# Substitutions in a minibinder against a DUF6883 protein

The target is a bacterial DUF6883 domain-containing protein.

Target sequence: MLIPYSENAVVDIRKLRDYCLNLEHNDGKHKARLFLSILGMSADDAEALRQILLEVVKSQEAQLGRLDDFGQRYTLDFTMEWQDKKATLRSGWIIEACSNIPKLTTCYPLS

Starting binder sequence: FSEAERMLRRIESLKRQLAEAKRRREAAGGKGVKDELAEMTPHERREDELKAMIPLAQIEFIRFMKANQ

Here is the predicted structure of the unmutated complex.
């Protein structure tokens, strides 16, 4: 199924530039190492990744994730190419309680 | 231990830590202060971090094995 309200989706550039692609972030650095190791992607590529995620969320099916007081989560896996490298990425999304806006929570390559 | 054995032991240790992080997240029941950037509680962040660490360690192991063929 598509993520509900996928046309409203938001990807905060800071979650990419300052977390998922930030080699110096205490919690995010391992994702940044995956992006660099698999795709050669760095924090300088954050806007490009943001645009890819915004396209993917509107067109690719997701799996229903955990539901709690914060909201309903979704996992969306997709394949992309970057600089002649190919990877499957996992993206995490949440629709917060009483909201109609899917928000990116995390993103990292699986392989 | 050989380097390959050290890498495999680290991967198994990370898998055990992930299982523990999942238990702690479930026990917390969604409580805790969310981090602004990640929109995750401390236990959710640890789980999410480990989910990245395991495939990274696996890739490093595979590359090590190929380079030493």
């Amino acid at each position: 199924m598509l993520i509900p309200y996928s046309e409203n989706a938001v990807v905060d550039i800071r979650k990419l530039r300052d977390y998922c692609l930030n080699l110096e972030h205490n919690d995010g650095k391992h994702k940044a190492r995956l992006f660099l190791s698999i795709l050669g992607m760095s924090a300088d590529d954050a806007e490009a990744l943001r645009q890819i995620l915004l396209e993917v969320v509107k067109s690719q099916e997701a799996q229903l994730g955990r539901l709690d007081d914060f909201g309903q989560r979704y996992t969306l896996d997709f394949t992309m190419e970057w600089q002649d490298k190919k990877a499957t990425l996992r993206s995490g999304w949440i629709i917060e309680a009483c909201s109609n806006i899917p928000k990116l929570t995390t993103c990292y390559p699986l392989s | 231990f050989s380097e390959a054995e050290r890498m495999l032991r680290r991967i198994e240790s990370l898998k055990r830590q992930l299982a523990e992080a999942k238990r702690r997240r479930e026990a917390a029941g969604g409580k805790g202060v969310k981090d602004e950037l990640a929109e995750m509680t401390p236990h959710e962040r640890r789980e999410d971090e480990l989910k990245a660490m395991i495939p990274l360690a696996q890739i490093e192991f595979i590359r090590f094995m190929k380079a030493n063929q």

All structures and binding effects here are computed predictions, not measurements.

## p.Leu37Phe

Q: In the starting design, our first reference, loop residue Leu37 rests against target Arg14. Claim: the p.Leu37Phe mutant is predicted to be a better binder. Agree or disagree?

A: Disagree; predicted binding is about equal, so leucine stays. Phenylalanine also reaches target Lys15, Asp18 and Tyr19, but binder Asp48 loses its hydrogen bond to Tyr19, perhaps offsetting the gain.

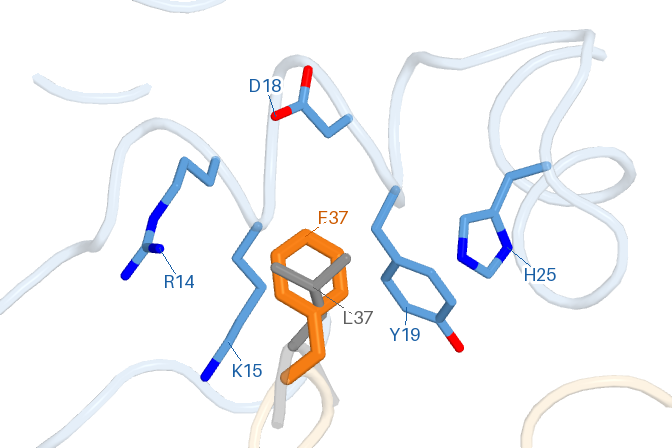
p.Leu37Phe, with the old side chain gray, the new one orange, and target Arg14, Lys15, Asp18 and Tyr19 blue. Throughout, dashed lines are the polar contacts of just the one model drawn; the text follows the consensus of the predictions, so the two can differ.

## p.Met53Glu

Q: Met53, in binder helix 2, leans on target His30. What's the binding verdict on p.Met53Glu?

A: Unfavorable: weaker predicted binding. The mutant cannot be placed reliably, but a negative charge may suit this contact poorly.

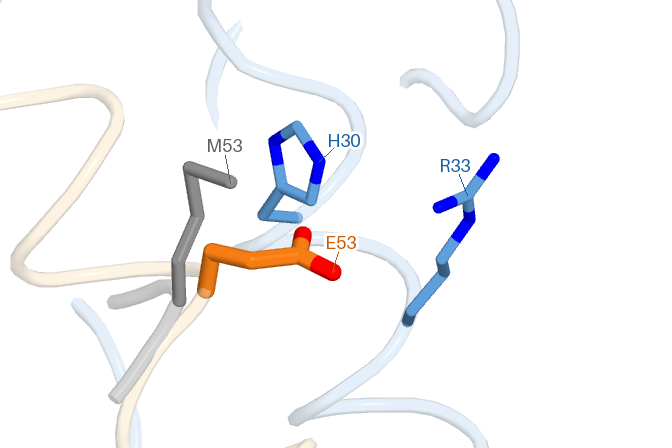
p.Met53Glu overlaid on the reference pose, with target His30 and Arg33.

## p.Leu37Gln/p.Met40Arg

Q: In the binder's loop, Leu37 contacts target Arg14, while Met40 grazes target Thr105 and Thr106. Does p.Leu37Gln/p.Met40Arg leave the target bound more firmly?

A: No, less firmly, by prediction. No dependable pose emerges, and neither substitution can be blamed alone.

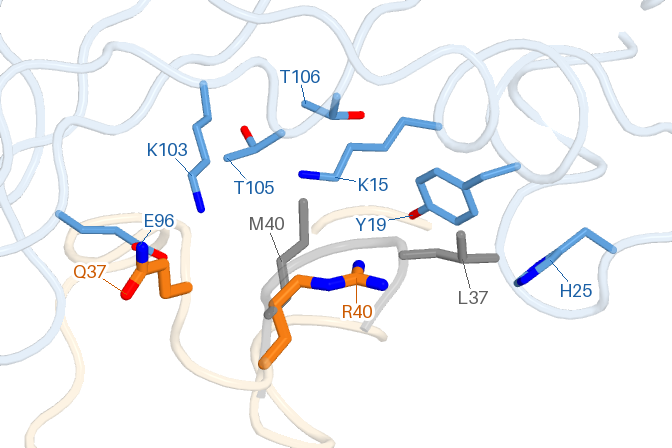
p.Leu37Gln/p.Met40Arg overlaid on the reference pose, with target Lys15, Tyr19, Thr105 and Thr106.

## p.Ala52Ile/p.Leu56Phe

Q: On binder helix 2, Ala52 meets target His30 and Lys31, and Leu56 meets target His30, Arg33 and Leu34. Does p.Ala52Ile/p.Leu56Phe make the binder stickier?

A: No, it is predicted to be less sticky. Its placement is uncertain; either larger side chain might crowd the target helix.

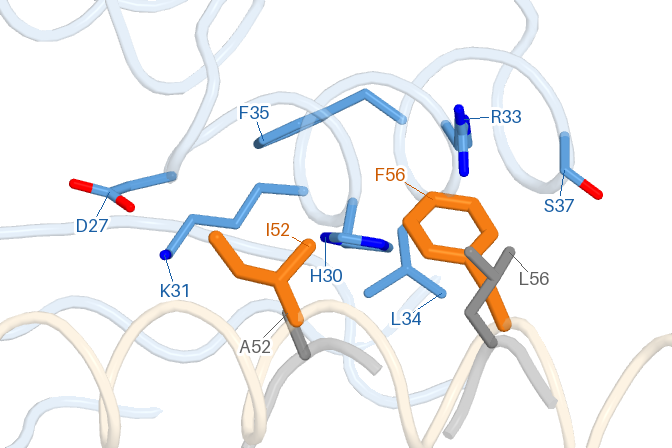
p.Ala52Ile/p.Leu56Phe overlaid on the reference pose, with target His30, Lys31, Arg33 and Leu34.

## p.Met40Ser

Q: Binder loop residue Met40 only brushes target Thr105 and Thr106. How does p.Met40Ser affect the thermodynamic favorability of binding?

A: Predicted favorability goes down, and no trustworthy pose results. Methionine's slight contacts do not explain the loss.

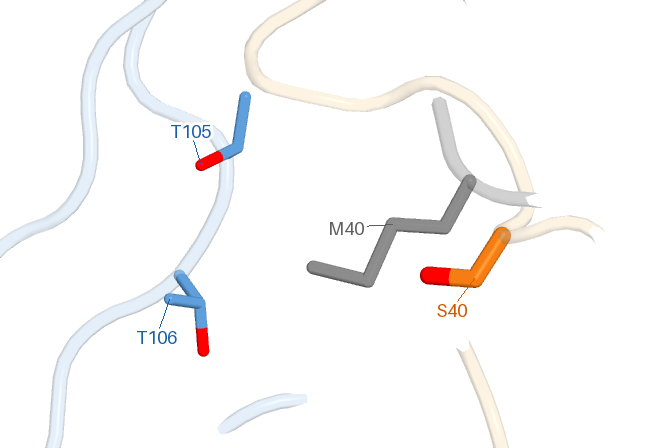
p.Met40Ser overlaid on the reference pose, with target Thr105 and Thr106.

## p.Arg63Thr

Q: Arg63, late in binder helix 2, hydrogen-bonds to the side chain and backbone of target Ser37. Would one anticipate weaker predicted binding from p.Arg63Thr?

A: No, comparable binding is predicted, and the reference stands. Threonine makes no consistent target contact, suggesting those hydrogen bonds contribute little.

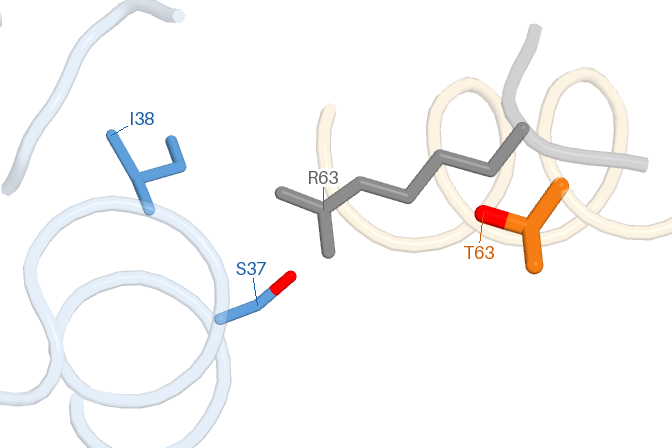
p.Arg63Thr with target Ser37 and Ile38.

## p.Glu49Lys

Q: Glu49, in binder helix 2, touches target His30 and lies near target Asp27. Claim: p.Glu49Lys is expected to bind better than the reference. Agree or disagree?

A: Agree, it is predicted to bind better and becomes the reference. Lysine keeps the His30 contact, so the likely benefit is removing repulsion between neighboring carboxylates.

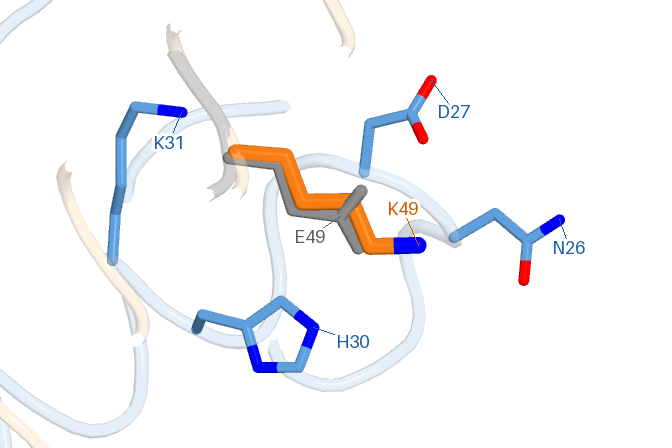
p.Glu49Lys with target Asn26, Asp27, His30 and Lys31.

## p.Gly30Met

Q: Binder loop residue Gly30 skims target Asp68 and Phe70. What's the verdict on p.Gly30Met?

A: Unfavorable: much weaker predicted binding, without a reliable pose. The loop may need glycine's backbone freedom, or lack room for a side chain.

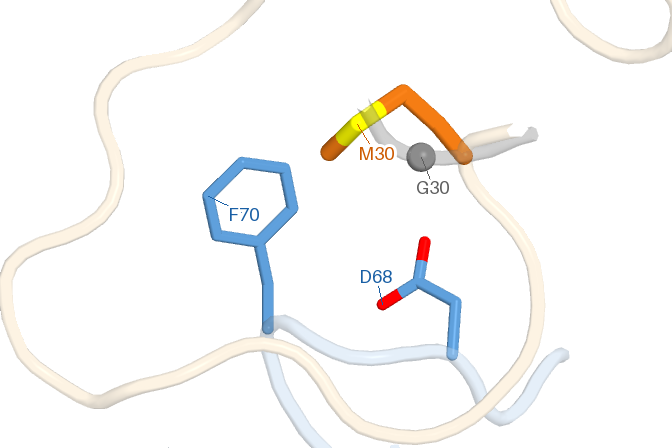
p.Gly30Met overlaid on the reference pose, with target Asp68 and Phe70.

## p.Glu39Asp/p.Ala52Gly

Q: Binder loop residue Glu39 sits near the like-charged target Glu96, and binder Ala52 abuts target His30 and Lys31. I'm curious: does p.Glu39Asp/p.Ala52Gly hold the target more firmly?

A: Yes, more firmly as modelled, and both substitutions join the reference. Asp39 remains near Glu96 but forms a salt bridge with target Lys103. Gly52 makes only glancing contact, while binder Asp48 gains a backbone hydrogen bond with target Lys31 and binder Lys51 meets target Tyr108. Some loop packing against target Tyr19 and Thr106 disappears. The salt bridge or a closer-fitting helix could explain the gain; their contributions cannot be separated.

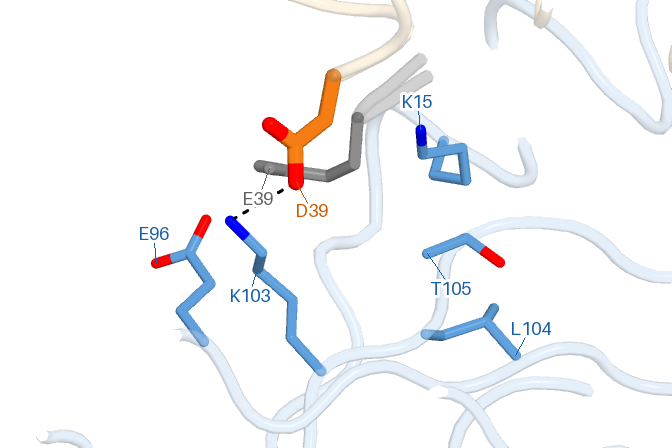
p.Glu39Asp with target Lys15, Glu96 and Lys103.

## p.Ala38Thr

Q: Binder loop residue Ala38 hydrogen-bonds through its backbone to target Lys15. Does p.Ala38Thr make the binder stickier?

A: Yes, far stickier by prediction, making this mutant the reference. Threonine keeps that bond and nestles against target Tyr19, while binder Pro55 gains contact with target Leu110. The branched side chain probably fills space beside the aromatic ring.

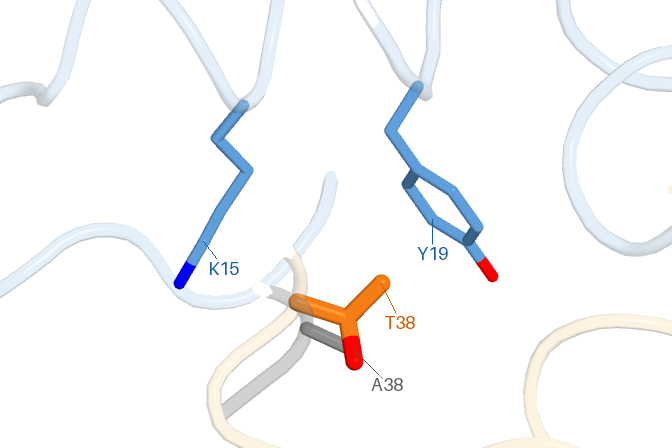
p.Ala38Thr with target Lys15 and Tyr19.

## p.Arg45His

Q: Arg45, in binder helix 2, forms a salt bridge with target Asp27. How does p.Arg45His affect the favorability of binding?

A: Computed favorability falls sharply. Histidine touches target Tyr19 and hydrogen-bonds to Asp27, but the salt bridge goes, along with contacts further along the binder helix. Shorter and mostly neutral, histidine apparently cannot replace arginine's reach and charge.

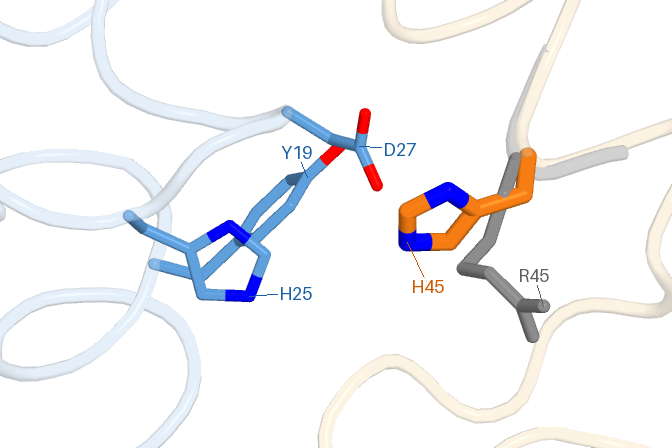
p.Arg45His with target Tyr19, His25 and Asp27.

## p.Met53Gln

Q: Binder Met53 still lies against target His30. Would p.Met53Gln be expected to bind less well than the reference?

A: No, comparable binding is predicted, and methionine stays. Glutamine preserves the His30 contact, though contacts with target Asn26 and Leu110 lapse elsewhere. Since similarly sized glutamate fares worse here, charge seems more troublesome than polarity.

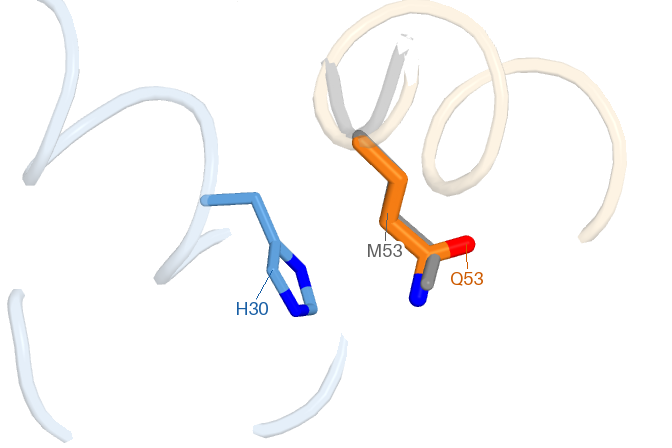
p.Met53Gln with target His30.

## p.Lys49His

Q: Binder Lys49 now forms a salt bridge with target Asp27 and hydrogen-bonds to the backbone of target Asn26. Claim: p.Lys49His improves predicted binding. Agree or disagree?

A: Disagree; predicted binding is worse. Histidine hydrogen-bonds to both residues but loses the salt bridge. Lysine's advantage over both glutamate and histidine suggests that positive charge matters here.

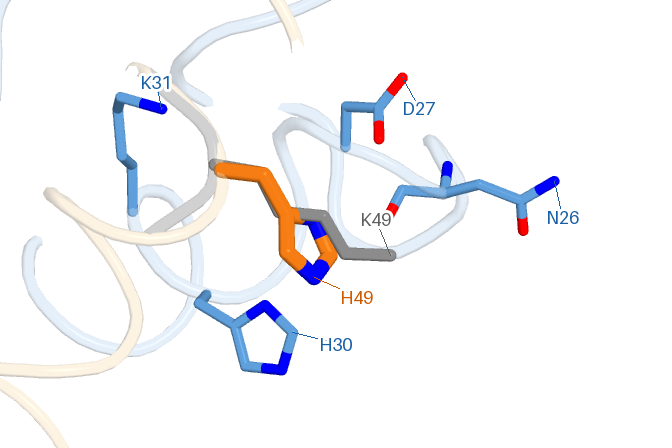
p.Lys49His with target Asn26, Asp27, His30 and Lys31.

## p.Arg25Lys/p.Asp48Phe

Q: Arg25, in binder helix 1, touches the like-charged target Arg66. Asp48, in helix 2, hydrogen-bonds to target Tyr19 and Thr106 and pairs with target Lys31. What's the verdict on p.Arg25Lys/p.Asp48Phe?

A: Unfavorable: far weaker predicted binding, with no credible pose. Losing aspartate's polar network is a plausible cause, though this mutant does not isolate it.

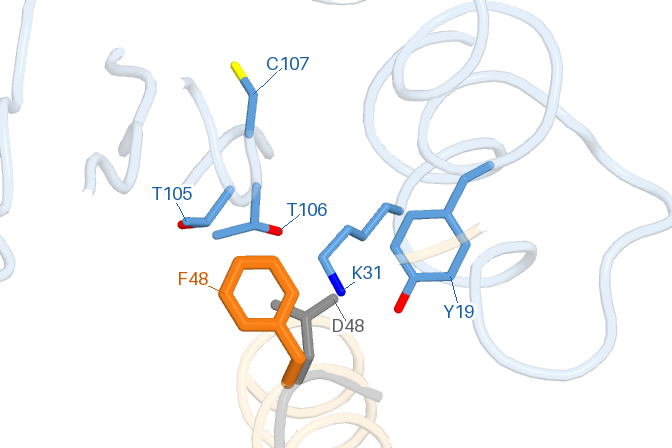
p.Asp48Phe overlaid on the reference pose, with target Tyr19, Lys31 and Thr106.

## p.Gly52Glu

Q: Gly52, in binder helix 2, lightly contacts target His30, Lys31 and Leu34. What do you think: does p.Gly52Glu hold the target more firmly?

A: No, the predicted hold is much weaker, and the pose is uncertain. Despite the nearby lysine, glutamate probably lacks room, consistent with the paired mutants carrying isoleucine or glycine here.

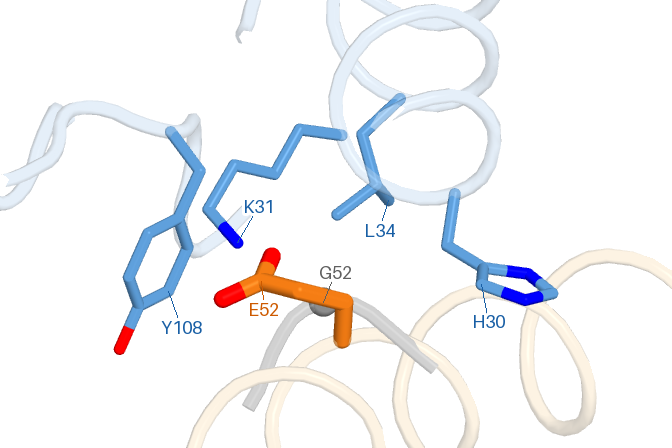
p.Gly52Glu with target His30, Lys31, Leu34 and Tyr108.

## p.Asp48Gln

Q: Binder Asp48 links target Tyr19, Lys31 and Thr106. Does p.Asp48Gln make the binder stickier?

A: No, it is predicted to be far less sticky and cannot be positioned confidently. Glutamine can hydrogen-bond but is longer and neutral, suggesting this site needs a compact negative group.

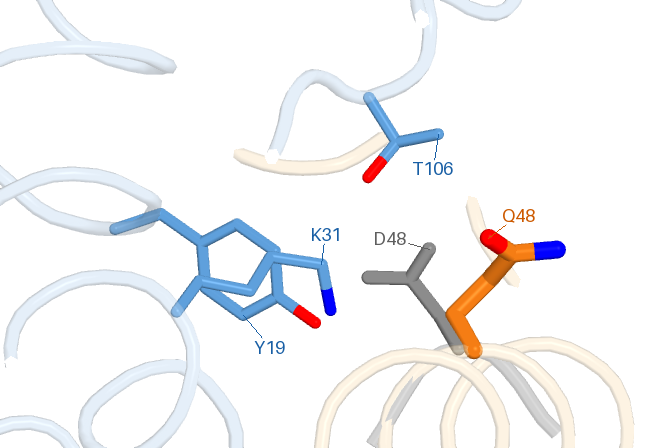
p.Asp48Gln overlaid on the reference pose, with target Tyr19, Lys31 and Thr106.

## p.Lys34Leu

Q: Binder loop residue Lys34 rests on target Phe70. How does p.Lys34Leu affect the favorability of binding?

A: Predicted favorability goes down. Leucine touches target Phe70 and Glu96, while contacts shift elsewhere and binder Asp48 loses its backbone hydrogen bond to target Lys31. Lysine may better suit the acidic Glu96, although they form no salt bridge in the reference.

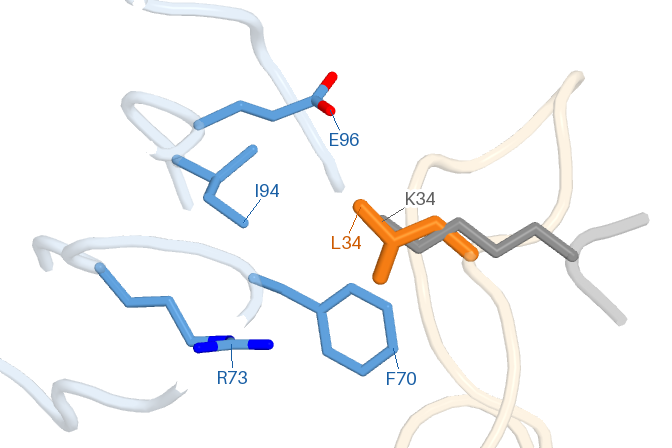
p.Lys34Leu with target Phe70, Arg73, Ile94 and Glu96.

## What this target wants

The best design carries p.Ala38Thr/p.Glu39Asp/p.Glu49Lys/p.Ala52Gly. Its interface is confidently modelled, and its predicted binding is far better than the starting design's.

Final sequence: FSEAERMLRRIESLKRQLAEAKRRREAAGGKGVKDELTDMTPHERREDKLKGMIPLAQIEFIRFMKANQ

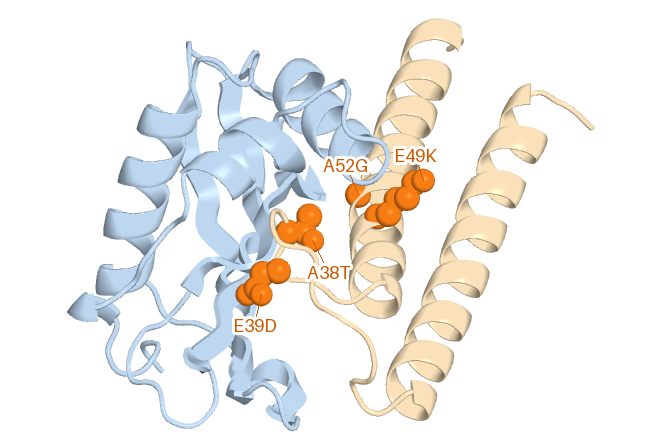
The final complex, with the target pale blue, the binder pale orange, and side chains differing from the start as orange spheres.

The predictions favor an interface carried by binder helix 2 and the preceding loop. On the helix, they favor Asp48 among target Tyr19, Lys31 and Thr106, and long, positive side chains at 45 and 49 facing target Asp27. Binder position 52 does best small, and 53 uncharged. Binder Pro55, Leu56 and Ile59 supply nonpolar packing, and Glu44 pairs with target Arg66 and Arg73, though none is tested alone.

In the binder's loop, the predictions favor threonine at 38 against target Tyr19, and retaining Gly30, Lys34 and Met40. Asp39 is supported only together with Gly52.

They disfavor bulk at binder positions 30 and 52, glutamate at 49, 52 or 53, histidine at 45 or 49, and replacing Asp48. Additional contacts alone do not ensure better predicted binding.